Changing a minibinder against a helix-turn-helix transcriptional regulator

The target is a helix-turn-helix transcriptional regulator.

Target sequence: MKNPIPERLKQARKKAKLSQKSLGESIGMDASSASPRMNQYEKGKHAPDVQTLKLIADELGVPLNYFFCEDESSAELACMIYEMTESERRNLLQH

Starting binder: VDLEKMSEDELIEYISRSWRREVERLKPIVERKLREARENGGMSPSTLRLLRRLDRVFQKMEQ

In silico complex, binder last:
């Protein structure tokens, strides 16, 4: 099974228009290490732990499971559900 | 469940399985709501757009 985390991270970061350095700093990385650590994640050379992924997900506005979607359609669905308002979720699930 | 104690492979398997279950639960709900909208109307335009987008994504996933 192919690891989707590196590609999904890069895609979501670019969509948010954040550099690797900016994203790393926003989740608490030291300024001198933010860029290289984020780059290691996006190249698949070092796997972030789940707590780091949660911080990244919150900063980028995507759900945690987004990083585990192997195909683009599944990733799109995860984001659509995440972006639903409480009213939209209620309307879909209560009838 | 303690996600912090899982290996990378266990985490991938657990989250992927949980997501697949949620997708399977959501599909029939969306199909029913679209059927109801065709039969009865009365659904807001924004909700109908959301349902149609979800249905299109489900169809792409099956291909």

All structures and binding outcomes here come from computational prediction, not from measurement.

The first step puts serine in place of the binder's Glu4, a loop residue that rests against target Val50 and Gln51 and hydrogen-bonds to the latter. The predicted interface is about as good as that of the starting binder, which remains the baseline. Ser4 only grazes Val50, so the bond to Gln51 appears dispensable.

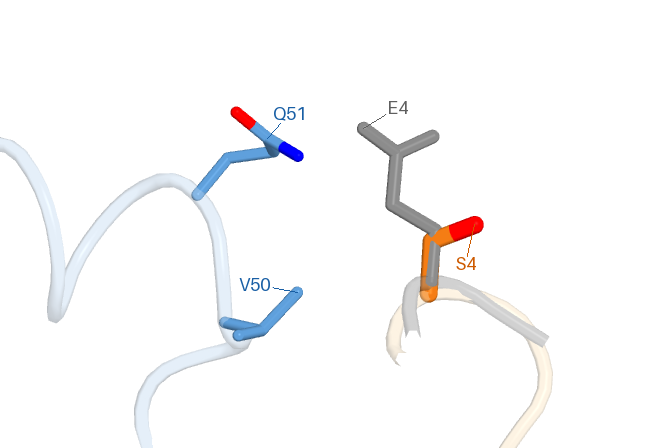
Serine in place of Glu4 near target Val50 and Gln51, with the old side chain gray, the new one orange and target residues blue. Throughout, dashed lines are the polar contacts of just the one model drawn; the discussion ignores those that don't recur across predictions.

Next come isoleucine in place of Trp19 and tyrosine in place of Lys60. In the first helix, Trp19 hydrogen-bonds to target Ser74 and packs against Asn65, Leu77, Ala78 and Ile81; in the second, Lys60 forms a salt bridge with target Glu76. Predicted binding goes down sharply, and both changes are dropped. Ile19 reaches only Ser74, and Tyr60 just brushes target Ser73. Losing either the broad ring or the charge pair could be responsible.

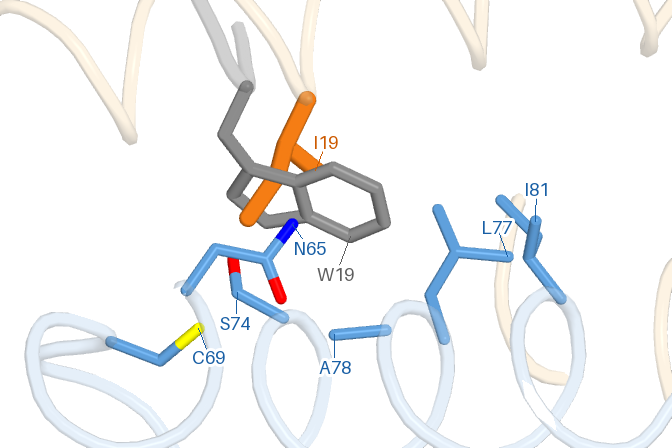
Isoleucine in place of Trp19, with target Asn65, Ser74, Leu77, Ala78 and Ile81.

Step 3 tries asparagine in place of Ser16, which hardly reaches target Phe68, and valine in place of Met43, a loop residue with no lasting target contact. The computed outcome is a gain, and this pair enters the baseline. Asn16 lies against Phe68 and hydrogen-bonds to its backbone, while Val43 stays off the target. The longer reach of the amide is a plausible cause, though neither change is tested alone.

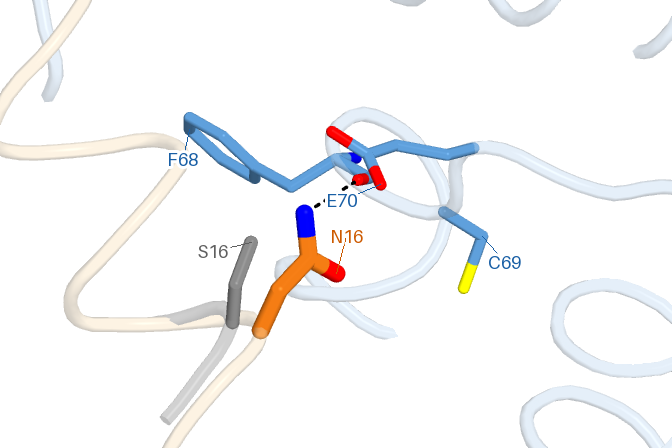
Asparagine in place of Ser16, beside target Phe68, Cys69 and Glu70.

Step 4 combines asparagine in place of Glu4, the partner of target Gln51, with tyrosine in place of Leu11, which sits in the first helix against target Val50 and Phe68. The binder is expected to bind about as tightly, so the baseline stands. Asn4 makes no steady contact, and Tyr11 keeps only Val50. Binder Glu8 trades its hydrogen bond to target Asn3 for one to the Val50 backbone, which may compensate.

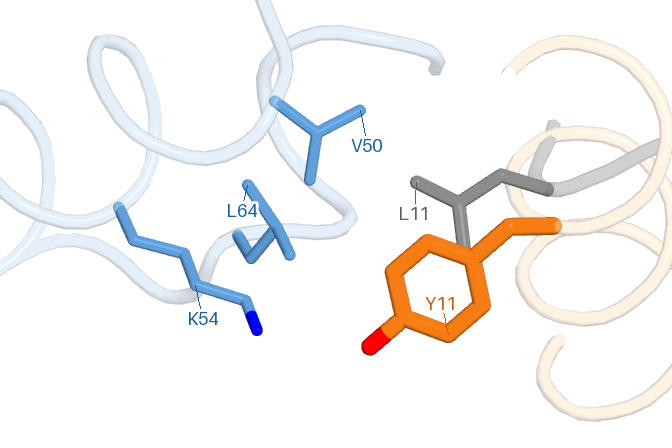
Tyrosine in place of Leu11 near target Val50, Lys54 and Leu64, with the old binder laid onto the new pose.

Step 5 places lysine at Glu8, which hydrogen-bonds to target Asn3, and methionine in place of Val23, which touches target Leu77. Modelled engagement of the target wanes greatly, and the pair is discarded. Lys8 meets Asn3 without bonding. Met23 spreads onto target Ser74, and binder Trp19 loses its hydrogen bond there. Crowding by methionine or the charge reversal might explain the loss.

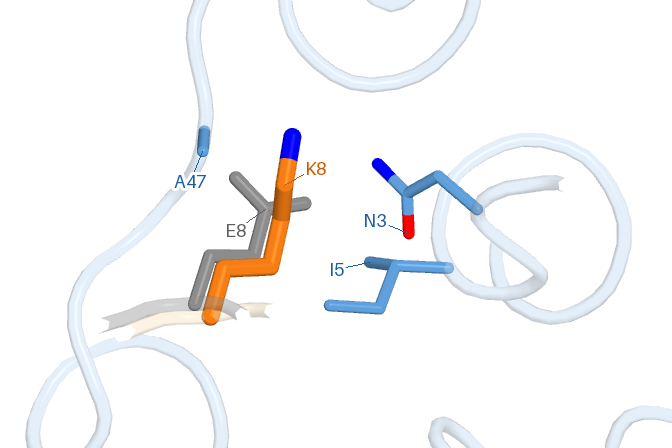
Lysine in place of Glu8, with target Asn3, Ile5 and Ala47.

Step 6 brings valine in place of Leu3, a loop residue on target Val50, and arginine in place of Lys33, which hydrogen-bonds from the first helix to the backbone of target Gln94. Predicted binding is roughly flat, and the baseline is kept. Val3 loses contact, while Arg33 bonds to the backbone of target Asn91 and Leu92. Arginine, also a positive hydrogen-bond donor, can probably do lysine's job.

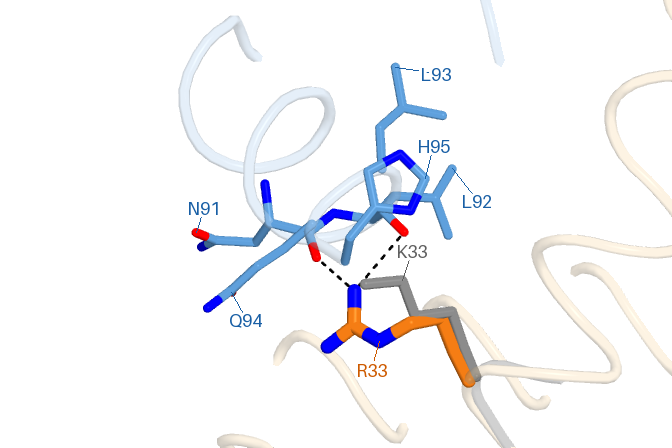
Arginine in place of Lys33, alongside target Asn91 through His95.

Step 7 introduces aspartate in place of Leu11, which covers target Val50 and Phe68, and glutamate in place of Lys33, the donor to target Gln94. The predicted interface is far worse than the baseline's, and neither change is kept. Asp11 has no stable contact, and Glu33 touches target Leu92 without a hydrogen bond. A carboxylate suits neither a hydrophobic patch nor backbone carbonyls, so both could contribute.

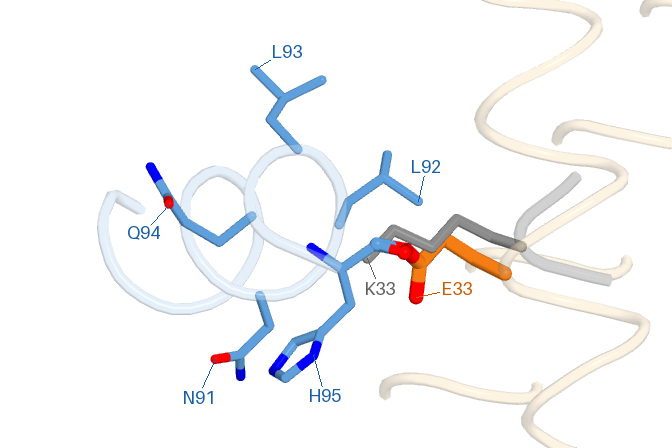
Glutamate in place of Lys33, alongside target Asn91 through His95.

Step 8 has alanine in place of Glu8, which bonds to target Asn3, and arginine in place of Met61, which lies in the second helix against target Ser73, Ser74 and Leu77. Computed binding falls steeply, and the baseline stays. The binder cannot be placed reliably, so there are no new contacts to interpret. Forcing a charge against Leu77 may be costly, but the alanine cannot be excluded.

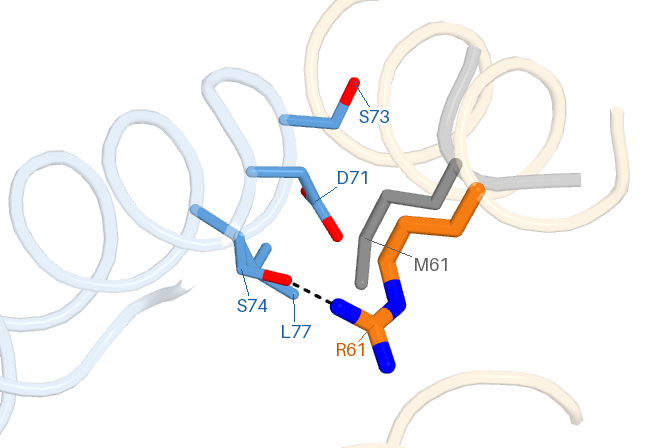
Arginine in place of Met61, with target Asp71, Ser73, Ser74 and Leu77.

Step 9 puts arginine in place of Leu50, which rests in the second helix against target Met84 and Glu88. The predicted outcome is a gain, and Arg50 joins the baseline. It forms a salt bridge with Glu88 and packs against target Leu92, while binder Ile29 picks up target Leu93, Gln94 and His95. Arginine likely fits because its tip complements the acid and its stem still offers nonpolar surface.

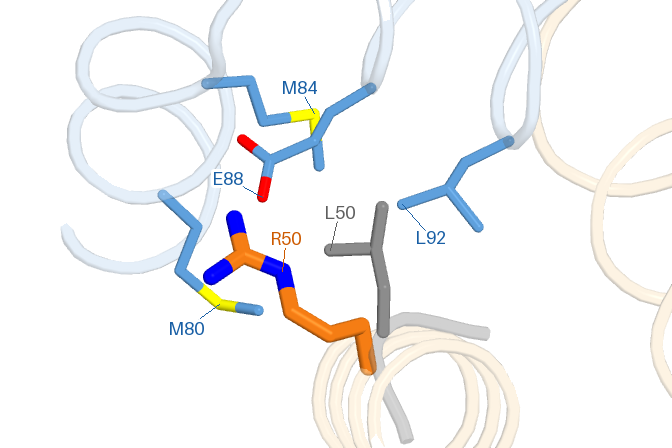
Arginine in place of Leu50, among target Met80, Met84, Glu88 and Leu92.

Step 10 tries glutamine in place of Leu11, the neighbor of target Val50 and Phe68. The binder is expected to hold about as tightly, and leucine stays. Gln11 retains Phe68, and binder Glu4 now touches Val50. As with tyrosine, a sizable uncharged side chain seems sufficient here.

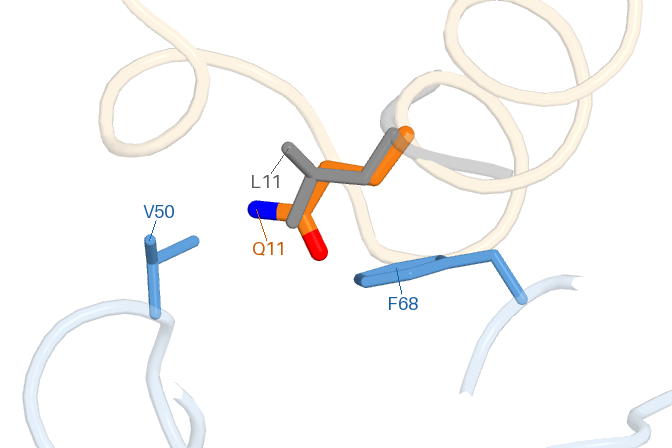
Glutamine in place of Leu11, next to target Val50 and Phe68.

Step 11 pairs glutamine in place of Glu22 with valine in place of Glu36, both first-helix positions without persistent target contacts. Predicted engagement weakens, and the pair is left behind. Neither new residue settles on the target, though binder Ile29 loses target Leu93 and Gln94. The contacts offer no direct explanation; altered charge or helix stability is possible.

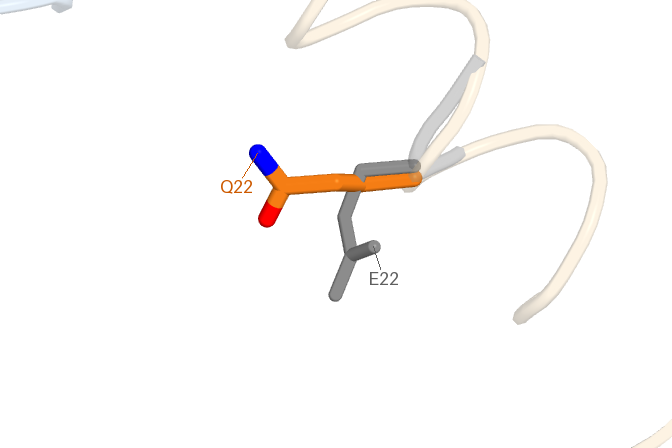
Glutamine in place of Glu22, with no target residue close enough to draw.

Step 12 tests glutamate in place of Lys33 by itself. In this baseline the lysine bonds to the backbone of target Asn91 and Gln94 and packs against Asn91 and Leu92. Modelled binding is far down, so lysine stays. Glu33 keeps only Leu92, and binder Arg32 loses its bond to target His95. Glutamate cannot donate to backbone carbonyls, which probably loosens this end of the interface and could account for much of the loss in step 7.

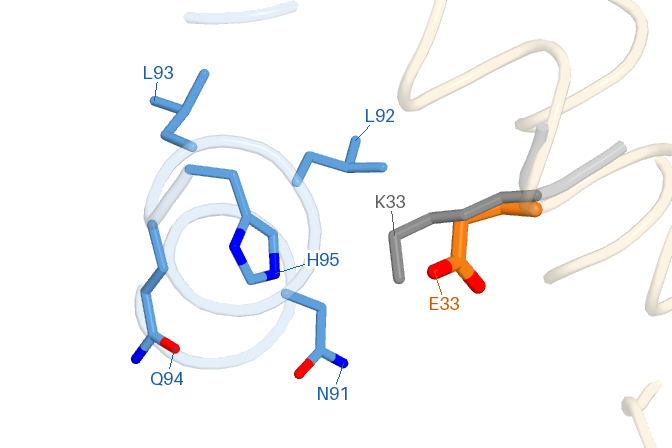
Glutamate in place of Lys33 as a single change, beside target Asn91 through His95.

Step 13 sets alanine in place of Leu51, a second-helix residue touching target Leu92. The predicted interface is about equal to the baseline's, and the change is not adopted. Ala51 scarcely reaches Leu92, suggesting that this contact adds little, perhaps because binder Lys33 and Arg50 also cover that leucine.

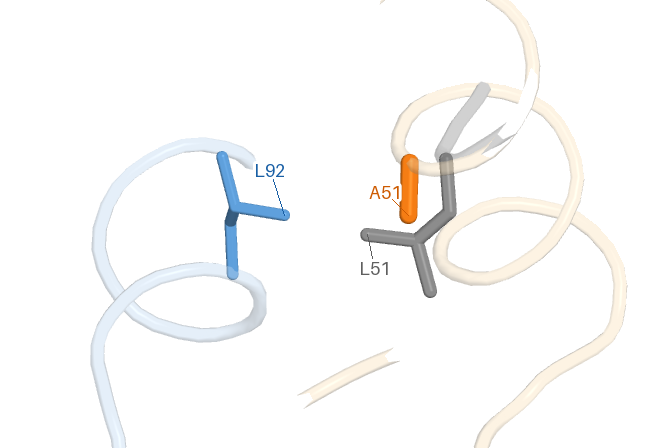
Alanine in place of Leu51, facing target Leu92.

Step 14 tries phenylalanine in place of Trp19, which bonds to target Ser74 and lies on Leu77 and Ala78. Predicted binding drops a long way, and tryptophan is retained. Phe19 touches all three and target Ile81, but has no ring NH to donate to Ser74. Binder Ile29 and Arg32 also lose contacts near the target's C-terminus. Hydrophobic packing alone seems unable to replace tryptophan's shape and hydrogen bond.

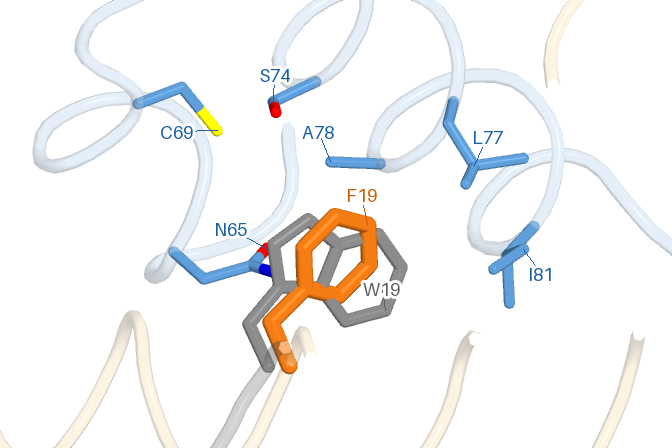
Phenylalanine in place of Trp19, with target Ser74, Leu77, Ala78 and Ile81.

Step 15 combines phenylalanine in place of Ile15, which sits in the first helix on target Asn65 and Phe68, with phenylalanine in place of Trp19, the donor to target Ser74. The computed outcome is a loss, and the baseline holds. Phe15 keeps both contacts and adds target Leu64, while Phe19 again lacks the hydrogen bond. The loss is milder than with Phe19 alone, so the extra packing at position 15 may repay part of the cost.

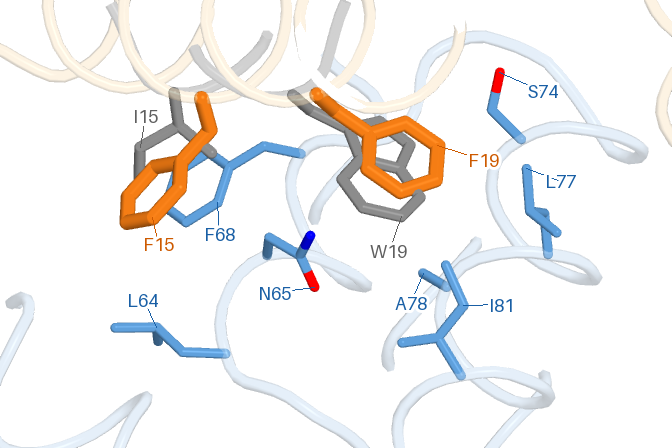
Phenylalanine in place of both Ile15 and Trp19, with target Leu64, Asn65, Phe68, Ser74 and Leu77.

Step 16 uses proline in place of Ile15, which contacts target Asn65 and Phe68, and arginine in place of Lys60, the partner of target Glu76. The binder is expected to bind much less tightly, and both changes are dropped. No dependable binding arrangement emerges. Proline disrupts helices whereas arginine preserves the charge, making proline the likelier cause, though neither is isolated.

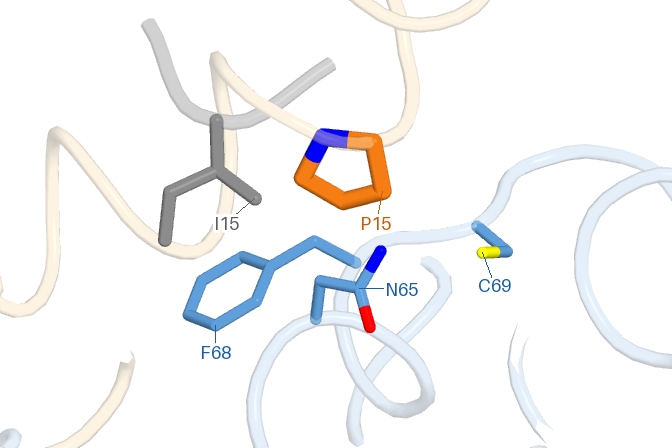
Proline in place of Ile15 near target Asn65, Phe68 and Cys69, with the variant laid onto the earlier design's pose.

The best design overall comes from step 9 and carries Asn16, Val43 and Arg50. It is predicted to bind better than the starting binder, with a confidently modelled interface.

Final binder: VDLEKMSEDELIEYINRSWRREVERLKPIVERKLREARENGGVSPSTLRRLRRLDRVFQKMEQ

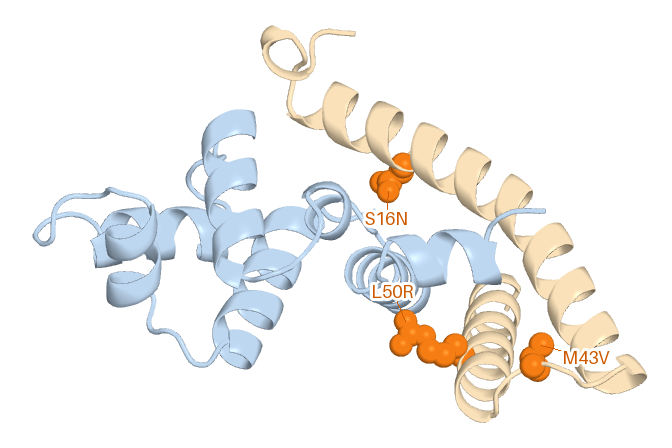
The final complex, with the target pale blue, the binder pale orange and side chains that differ from the start as orange spheres.

For this target, the predictions favor tryptophan at binder position 19, bonding to target Ser74 and covering Leu77 and Ala78; a positive donor at 33 for the target backbone around Asn91 to Gln94; and arginine at 50 opposite target Glu88. Asparagine at 16, against target Phe68, also looks useful, though it arrives together with Val43. Supporting these, binder Leu11 and Ile15 cover target Phe68, binder Val23, Leu54, Val57, Phe58 and Met61 line target Leu77 and Met80, and binder Arg53 and Lys60 pair with target Glu76.

Binder positions 3, 4 and 51 appear forgiving, and 11 accepts glutamine or tyrosine. The predictions argue most clearly against phenylalanine at 19 and glutamate at 33. On the weaker evidence of paired changes, they also discourage isoleucine at 19, proline at 15, charge at 11 or 61, and replacing Glu8 or the outlying Glu22 and Glu36.